The starting design is a nanobody directed against bacterial thioredoxin, a small redox protein, and it has no well-defined modelled position on that target. All structures and outcomes here are computed, each effect coming from a comparison of predicted interfaces and none from measurement.

The target sequence is MVEVITEQNFDKVVMGADLPVLVDFYATWCGPCKQMAPVIEELSEDLEGKALFGKVNVDENINLAQRYKIMQVPTFLFVKDGKVMSRETGGISKEELAEELGVWL

The nanobody begins as QVQLVESGGGSVQAGGSLRLSCAASGKTDLINVYGWFRQAPGKEREGVAALLSIDGSTYYADSVKGRFTVSLDNAKNTVYLQMNSLKPEDTALYYCAAAPFWSGLPLSPSQYDYWGQGTQVTVSA

Predicted complex (target, then binder):
């Protein structure tokens, strides 16, 4: 399950999480973002109970995107214990996302 | 908020050259990509060229590659499109566009938030 994240809930849901969180910064006009959405959903099912998943629409959350210097979509932030541990930009494979997230599990 | 004003359009004969300018004003520090688009009568708006402001990377439609050059003067917040070896099929209304975000498709008009009014380019046979 991929939770909808906004400027209003980001600190509670992502930075305050007890599990590692993958945050997908996307836009509705972004072709690669649309291709990644089912990949992220599948990964969220595979890692249920081990990691949390959220998505942020950059056009609706411009200040949040700017806070984390998001310039290209999609961008994936890997957050653990209230800290951004790493990030990946652009479309990447399910295996690459899982490998990056696995570093932080 | 960003405003874009194009200039430099006009009429030329085939084989000629024109240089388009796009002056950006307002919150230009938020802009990370500039694009040039064109629309001929009865056709959809198509991407021509794009430039990433952070590193100067450029992108071109196949139909203009080798003939058109996009550039940015950061000090003037002005984007240029140098159009050489113009052909009648280059006739169109040319638009400047800008956005804070981009994807792997910088020539897609849907990603651009800010648009100029357009400047007409007419190329005679």
């Amino acid at each position: 399950m991929v939770e909808v994240i906004t400027e209003q809930n980001f600190d509670k849901v992502v930075m305050g999480a007890d599990l590692p969180v993958l945050v997908d910064f996307y836009a509705t006009w972004c072709g690669p973002c649309k291709q990644m959405a089912p990949v992220i959903e599948e990964l969220s099912e595979d890692l249920e109970g081990k990691a949390l998943f959220g998505k942020v629409n950059v056009d609706e959350n411009i200040n949040l995107a700017q806070r984390y210097k998001i310039m290209q979509v999609p961008t994936f932030l890997f957050v653990k214990d209230g800290k951004v541990m790493s990030r990946e930009t652009g479309g990447i494979s399910k295996e690459e996302l899982a490998e990056e997230l696995g570093v932080w599990l | 908020q960003v405003q874009l004003v194009e200039s430099g359009g006009g009429s030329v004969q085939a084989g000629g050259s024109l240089r388009l300018s796009c002056a950006a004003s307002g919150k230009t520090d938020l802009i990370n990509v500039y694009g040039w688009f064109r629309q001929a009568p009865g056709k959809e708006r198509e991407g021509v060229a794009a430039l990433l402001s952070i590193d100067g990377s450029t992108y071109y439609a196949d139909s203009v590659k080798g003939r058109f050059t996009v550039s940015l003067d950061n000090a003037k917040n002005t984007v240029y499109l140098q159009m050489n070896s113009l052909k009648p099929e280059d006739t169109a209304l040319y638009y400047c566009a800008a956005a804070p975000f981009w994807s792997g498709l910088p020539l897609s008009p849907s990603q651009y938030d800010y648009w100029g009014q357009g400047t007409q380019v007419t190329v005679s046979a």

Residues are numbered sequentially along each chain, without an antibody numbering scheme. Mutations are always in the binder, and each variant is built on and compared with the baseline, the best design up to that point.

The first variant, W102V/Q111A, shrinks two side chains in CDR3, the third binding loop, neither of which has assignable contacts. Predicted affinity after these mutations stands below that of the starting design. The binder still finds no definite position, so contacts cannot explain the decline.

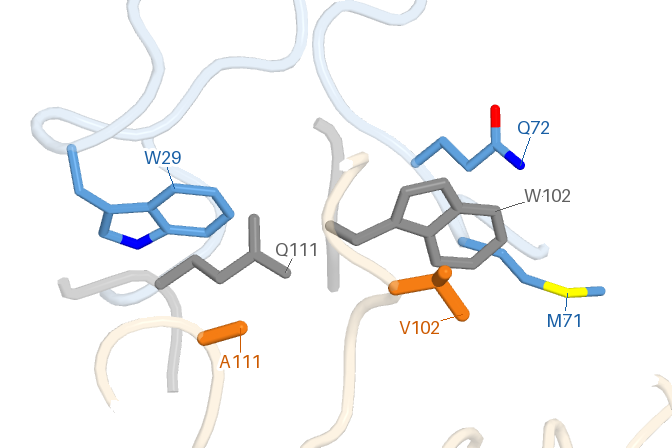
Close-up of W102V/Q111A with target W29, M71 and Q72, showing old side chains in gray, new ones in orange and target residues in blue. Throughout, dashed lines are the polar contacts of just the one model drawn; only those that persist from model to model count as bonds in the text.

P100A/S103M replaces a rigid proline and a small polar serine in the same loop, again without known partners. Its modelled effect on binding is a probable impairment. Placement remains uncertain, and neither mutation can be singled out as the cause.

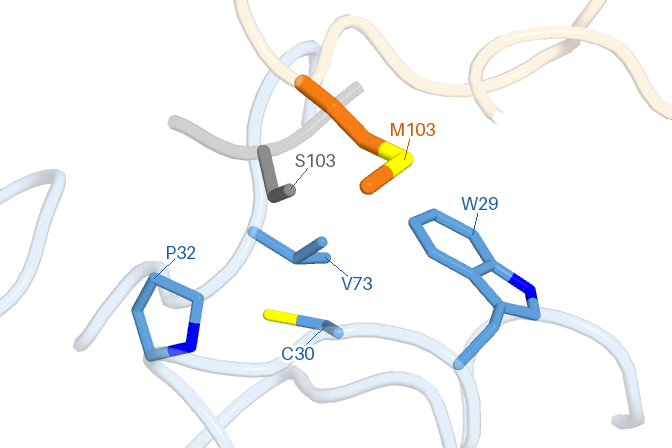
S103M with target W29, C30, P32 and V73.

N32M exchanges a CDR1 asparagine, whose contacts are also undefined, for a flexible, nonpolar methionine. Following this mutation, the target is expected to be bound less well than by the baseline. No reliable arrangement emerges to show why, and the starting design is retained.

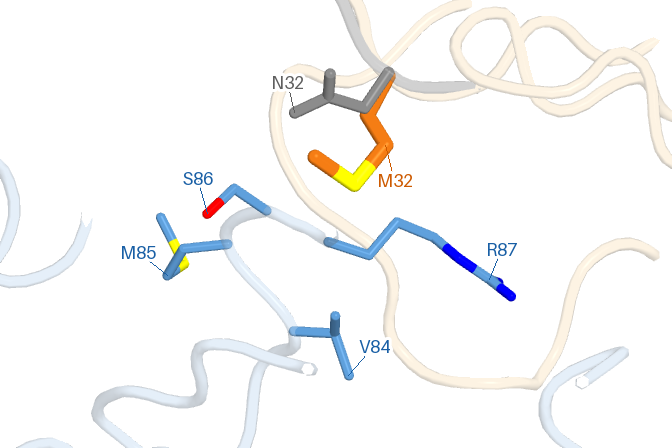
N32M with target V84, M85, S86 and R87, the old binder laid onto the new pose.

W102Y replaces the CDR3 tryptophan, still without an assignable partner, with a smaller aromatic residue bearing a hydroxyl. In this model, the mutation appears to leave the nanobody better at binding the target, and it enters the baseline. The complex now has a defined geometry: the backbone of Y102 hydrogen-bonds to the backbones of target M71 and V73, and the residue rests against target M71 and Q72. Since backbone bonds are not specific to tyrosine, the ring probably contributes by fitting this surface in a way that lets the main chains pair.

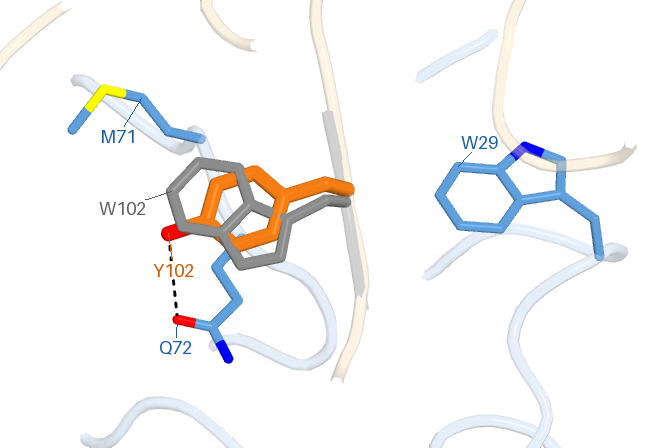
W102Y with target W29, M71 and Q72.

P100Y/S110E alters two CDR3 residues at the margins of this interface, where P100 grazes target M71 and S110 grazes target W29. Computed affinity after the pair stands above that of the baseline, and both mutations are carried forward. Y100 lies against target Q66 and M71, and E110 against target W29. Meanwhile, binder S103 loses its contacts with target W29 and V73, including a hydrogen bond to the V73 backbone. The longer side chains plausibly cover enough surface to outweigh that loss, although their contributions cannot be separated.

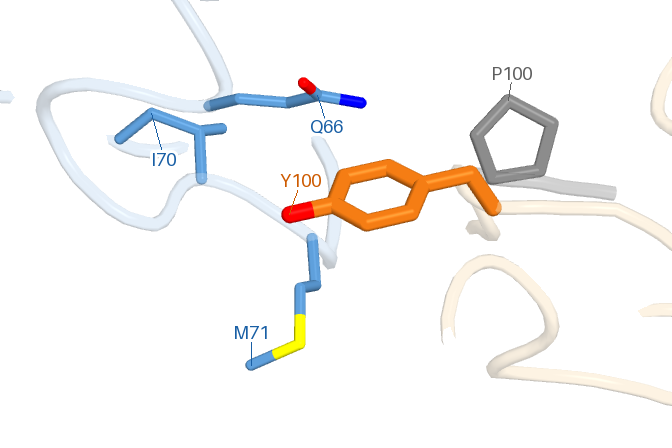
P100Y with target Q66, I70 and M71.

L30Y/Q111L changes a CDR1 leucine with no persistent target contact and a CDR3 glutamine that leans on target W29. The prediction is a severe impairment of binding. The nanobody no longer settles in one place. Leucine may be a poor substitute for the polar glutamine beside the target's indole ring, but the tyrosine could equally disturb CDR1.

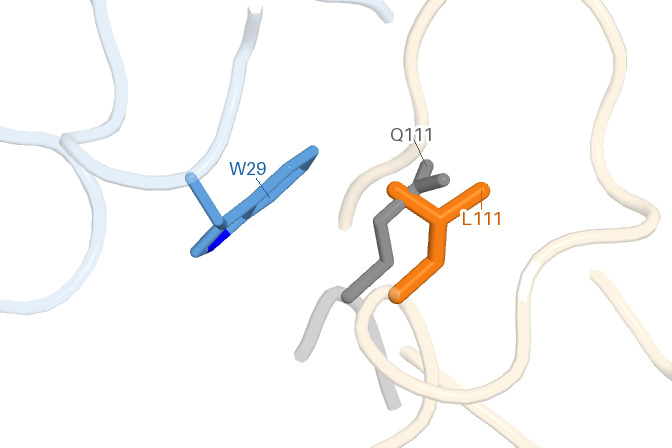
Q111L with target W29.

Y100H/Q111W replaces the tyrosine lying against target Q66 and M71, together with the glutamine beside target W29. The target is predicted to be bound far more weakly than by the baseline. H100 touches target I62 instead, and W111 keeps contact with target W29. Binder S103 regains its hydrogen bond to the target V73 backbone, while binder E110 leaves target W29. This rearrangement suggests a less favorable seating of the loop, for which one recovered hydrogen bond does not compensate.

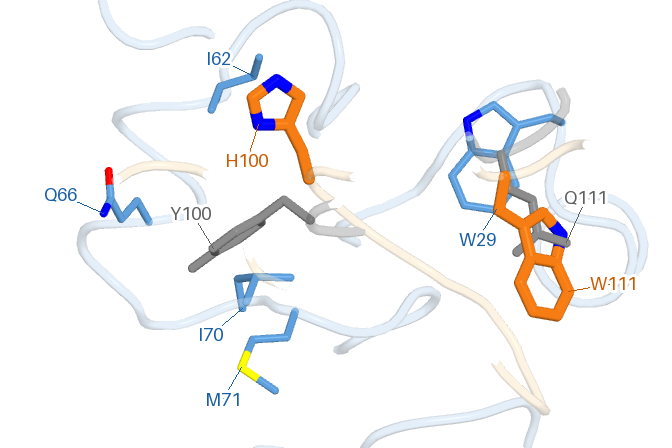
Y100H/Q111W with target W29, I62, Q66, I70 and M71.

F101V/Q111L combines leucine at 111, in place of the glutamine on target W29, with a smaller side chain at 101. The original CDR3 phenylalanine nestles among target W29, V58, A65, I70 and M71. In the model, the pair leaves the nanobody much worse at binding, and its position becomes indeterminate. Valine is probably too short to fill this hydrophobic patch, though Q111L has now appeared in both variants that lost a defined placement and may share responsibility.

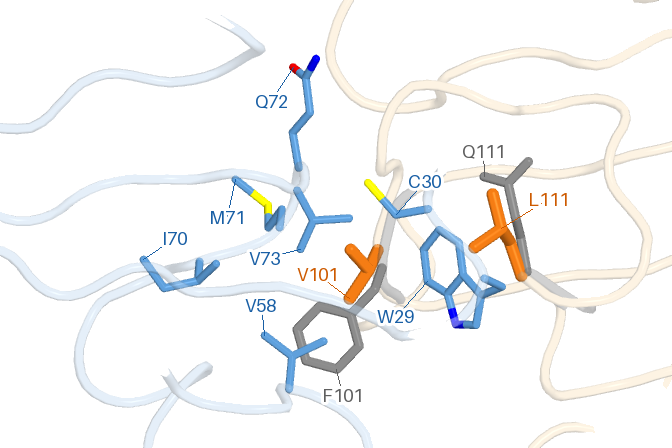
F101V/Q111L with target W29, C30, V58, I70, M71, Q72 and V73, the variant laid onto the earlier design's pose.

S53K/P106L changes a CDR2 serine and a CDR3 proline, neither in sustained contact with the target. Predicted affinity rises above that of the baseline, and the variant takes its place. The new residues also stay clear of the target, but binder L105 now meets target P32, while binder Y100 loses target M71. The benefit therefore seems indirect. Removing the proline may free the neighboring leucine to reach a nonpolar partner, although a contribution from K53 cannot be excluded.

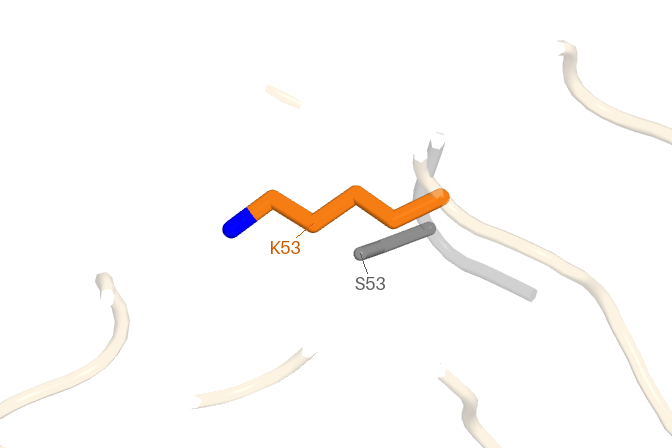
S53K, with no target residue near enough to be drawn.

F101W/S103A enlarges the ring in the hydrophobic patch and removes the hydroxyl from a serine that now touches target C30. The modelled result is a large impairment, and the binder cannot be placed reliably. Tryptophan may be too bulky for the space that phenylalanine occupies, or the serine may help to shape the loop; the pair does not distinguish these explanations.

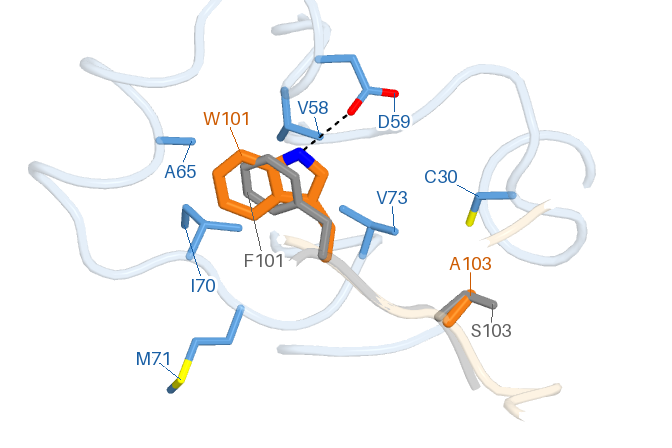
F101W/S103A with target C30, V58, D59, A65, I70, M71 and V73.

Y102N/L105N puts asparagine in place of both the tyrosine that pairs with the target backbone at M71 and V73 and the leucine against target P32. The target is expected to be bound much less well than by the baseline. No definite complex remains. A small polar amide is likely a poor replacement for either an aromatic face or a hydrocarbon side chain resting on proline.

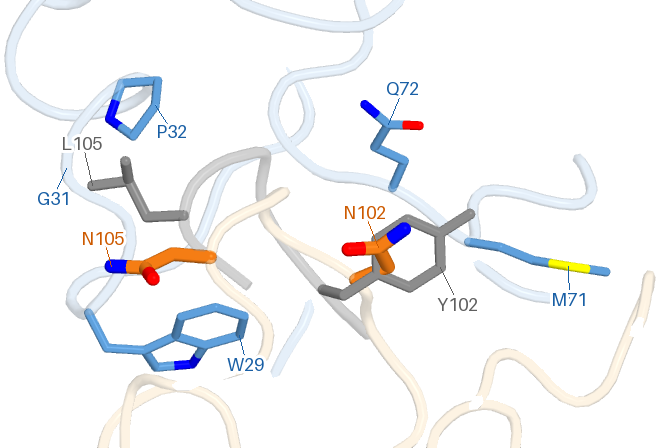
Y102N/L105N with target W29, G31, P32, M71 and Q72.

F101P/Y102G removes both adjacent rings, one from the hydrophobic patch and the other from beside target M71 and Q72. In this model, the nanobody appears far worse at binding, and its placement is unresolved. Beyond the lost surface, proline restricts the main chain and glycine loosens it, so the geometry needed for backbone pairing is probably disrupted as well.

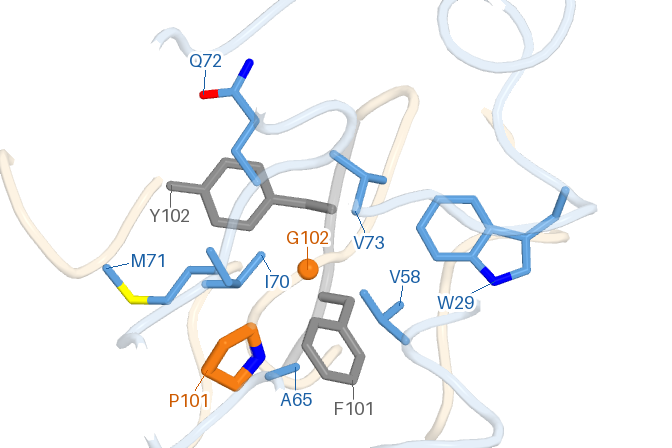
F101P/Y102G with target W29, V58, A65, I70, M71, Q72 and V73, the variant laid onto the earlier design's pose.

Y102L changes only the tyrosine that lies on target M71 and Q72 and bonds to the target backbone. Computed affinity after this mutation stands far below that of the baseline, and the defined arrangement disappears. Leucine is hydrophobic and has the same backbone groups, so these properties alone are evidently insufficient. The position seems to favor a flat aromatic ring.

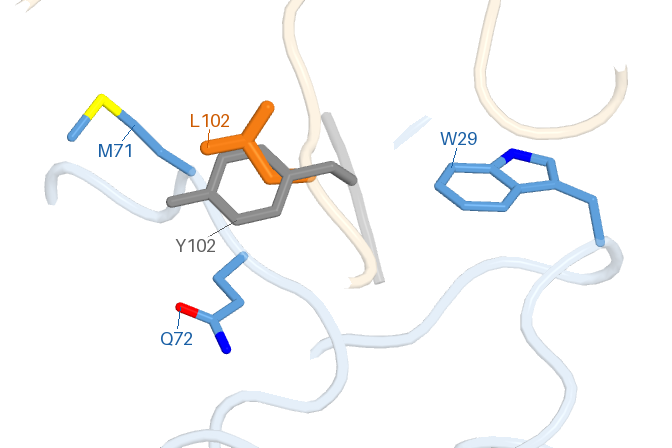
Y102L with target W29, M71 and Q72.

L52F/Y102W enlarges a CDR2 leucine that has no regular target partner and returns tryptophan to the backbone-pairing position. A marked impairment of binding is predicted. F52 stays off the target, W102 preserves the tyrosine's hydrogen bonds and its contacts with target M71 and Q72, and binder Y100 regains target M71. These contacts do not explain the decline, though its direction agrees with the earlier preference for tyrosine over tryptophan.

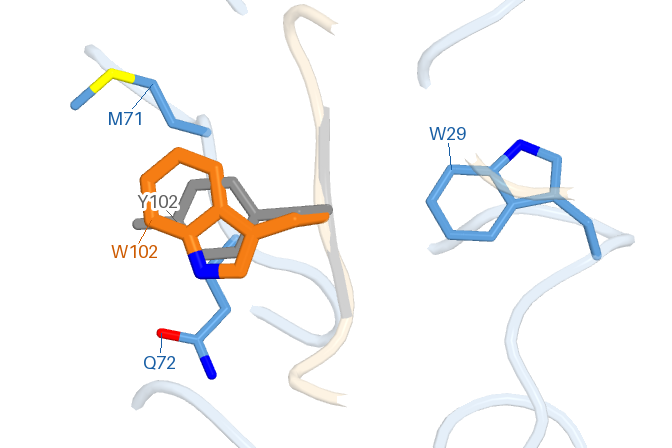
Y102W with target W29, M71 and Q72.

Y102W/G104L combines the same replacement of the tyrosine with a mutation of a CDR3 glycine that only brushes target Q72 and V73. The target is predicted to be bound less well than by the baseline. W102 keeps the backbone bonds and its contact with target Q72 but no longer lies against target M71, which binder Y100 touches again. L104 merely skims target Q72, so its added bulk seems to offer little compensation for a less suitable ring at 102.

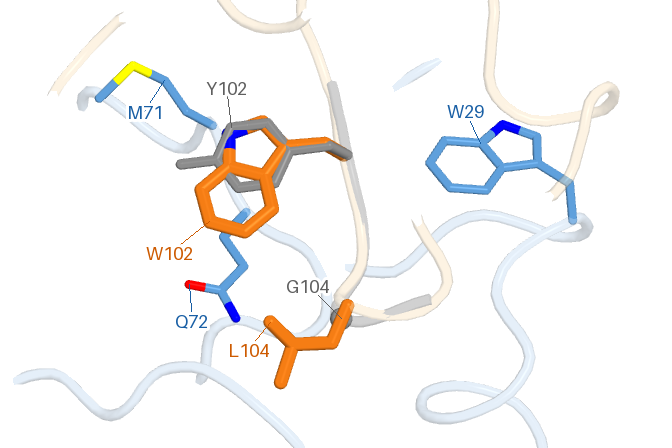
Y102W/G104L with target W29, M71 and Q72.

T28V swaps a hydroxyl for a methyl group on a CDR1 residue with no lasting target contact. In the model, it leaves the nanobody about as good at binding as before, and the baseline is unchanged. Valine also makes no lasting contact, as might be expected of a similarly shaped residue outside the interface.

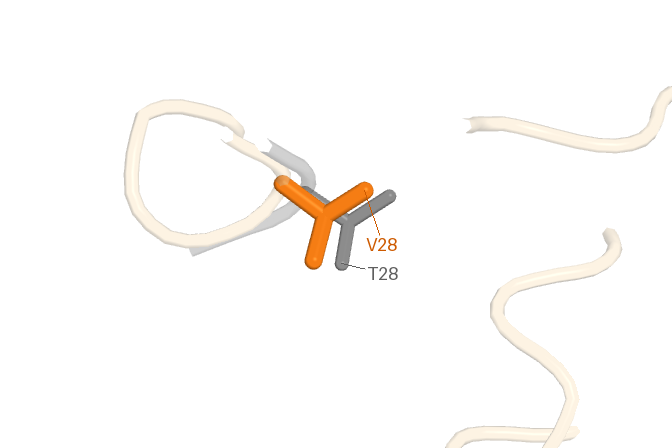
T28V, with no target residue within drawing range.

Y100D/F101S replaces the tyrosine against target Q66 and the phenylalanine in the hydrophobic patch with short polar residues. Predicted affinity falls far below that of the baseline, and the binder has no dependable position. Serine presumably leaves the patch unfilled, while aspartate covers less surface than tyrosine and carries a charge that is costly to bury.

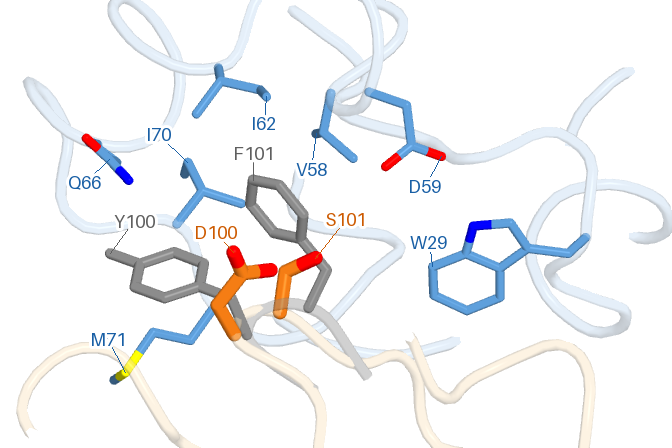
Y100D/F101S with target W29, V58, D59, I62, Q66, I70 and M71, the variant laid onto the earlier design's pose.

T28V/G104E pairs the mutation of the noncontacting threonine with glutamate in place of the glycine near target Q72 and V73. The computed effect on binding is a probable improvement, and both mutations are retained. V28 remains outside the interface, whereas E104 lies against target P32 and hydrogen-bonds to the backbone of target G91. Because T28V alone was neutral on the same baseline, G104E is the likely source of the gain. Glutamate offers a nonpolar stem for the proline and a polar tip for the backbone, a combination that leucine lacks.

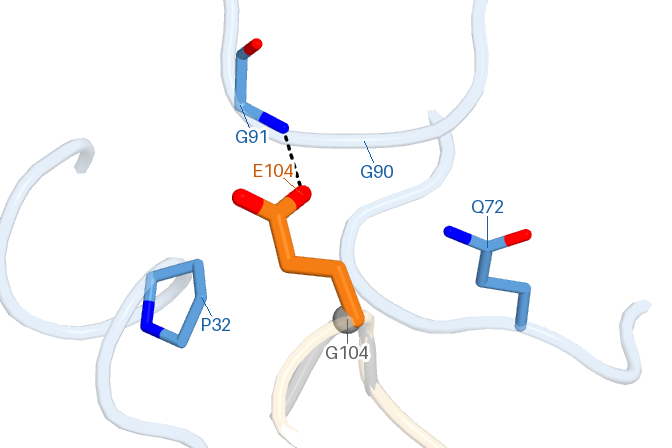
G104E with target P32, Q72, G90 and G91.

This variant is the best design overall, carrying T28V/S53K/P100Y/W102Y/G104E/P106L/S110E. It has a confidently modelled interface and is predicted to bind far better than the starting nanobody.

Its sequence is QVQLVESGGGSVQAGGSLRLSCAASGKVDLINVYGWFRQAPGKEREGVAALLKIDGSTYYADSVKGRFTVSLDNAKNTVYLQMNSLKPEDTALYYCAAAYFYSELLLSPEQYDYWGQGTQVTVSA

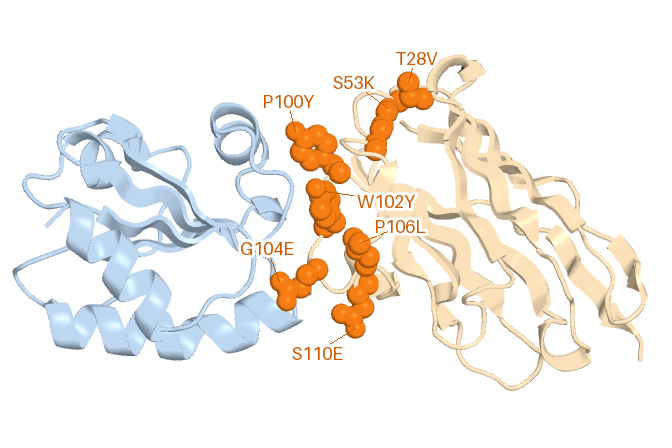
The whole final complex, with the target in pale blue, the binder in pale orange and side chains that differ from the start as orange spheres.

On this target, the predictions favor an interface carried by CDR3 positions 100 to 105. At its center, F101 occupies the hydrophobic patch formed by target W29, V58, A65, I70 and M71, while Y102 lies against target M71 and Q72 and pairs its backbone with those of target M71 and V73. Around them, the model favors a tyrosine at 100 against target Q66, a small serine at 103 beside target C30, a long polar glutamate at 104 reaching target P32 and G91, and a nonpolar leucine at 105 on target P32. Binder N32 on target M71 and binder Q111 on target W29 complete the surface.

The predictions most clearly disfavor replacing Y102, whether with an aliphatic residue or the larger tryptophan. Every variant that alters F101 or Q111 also fares worse, although each includes a second mutation. Both aromatic anchors are therefore best preserved, with further predicted gains sought in flanking residues that can reach nearby nonpolar surface or an exposed backbone group.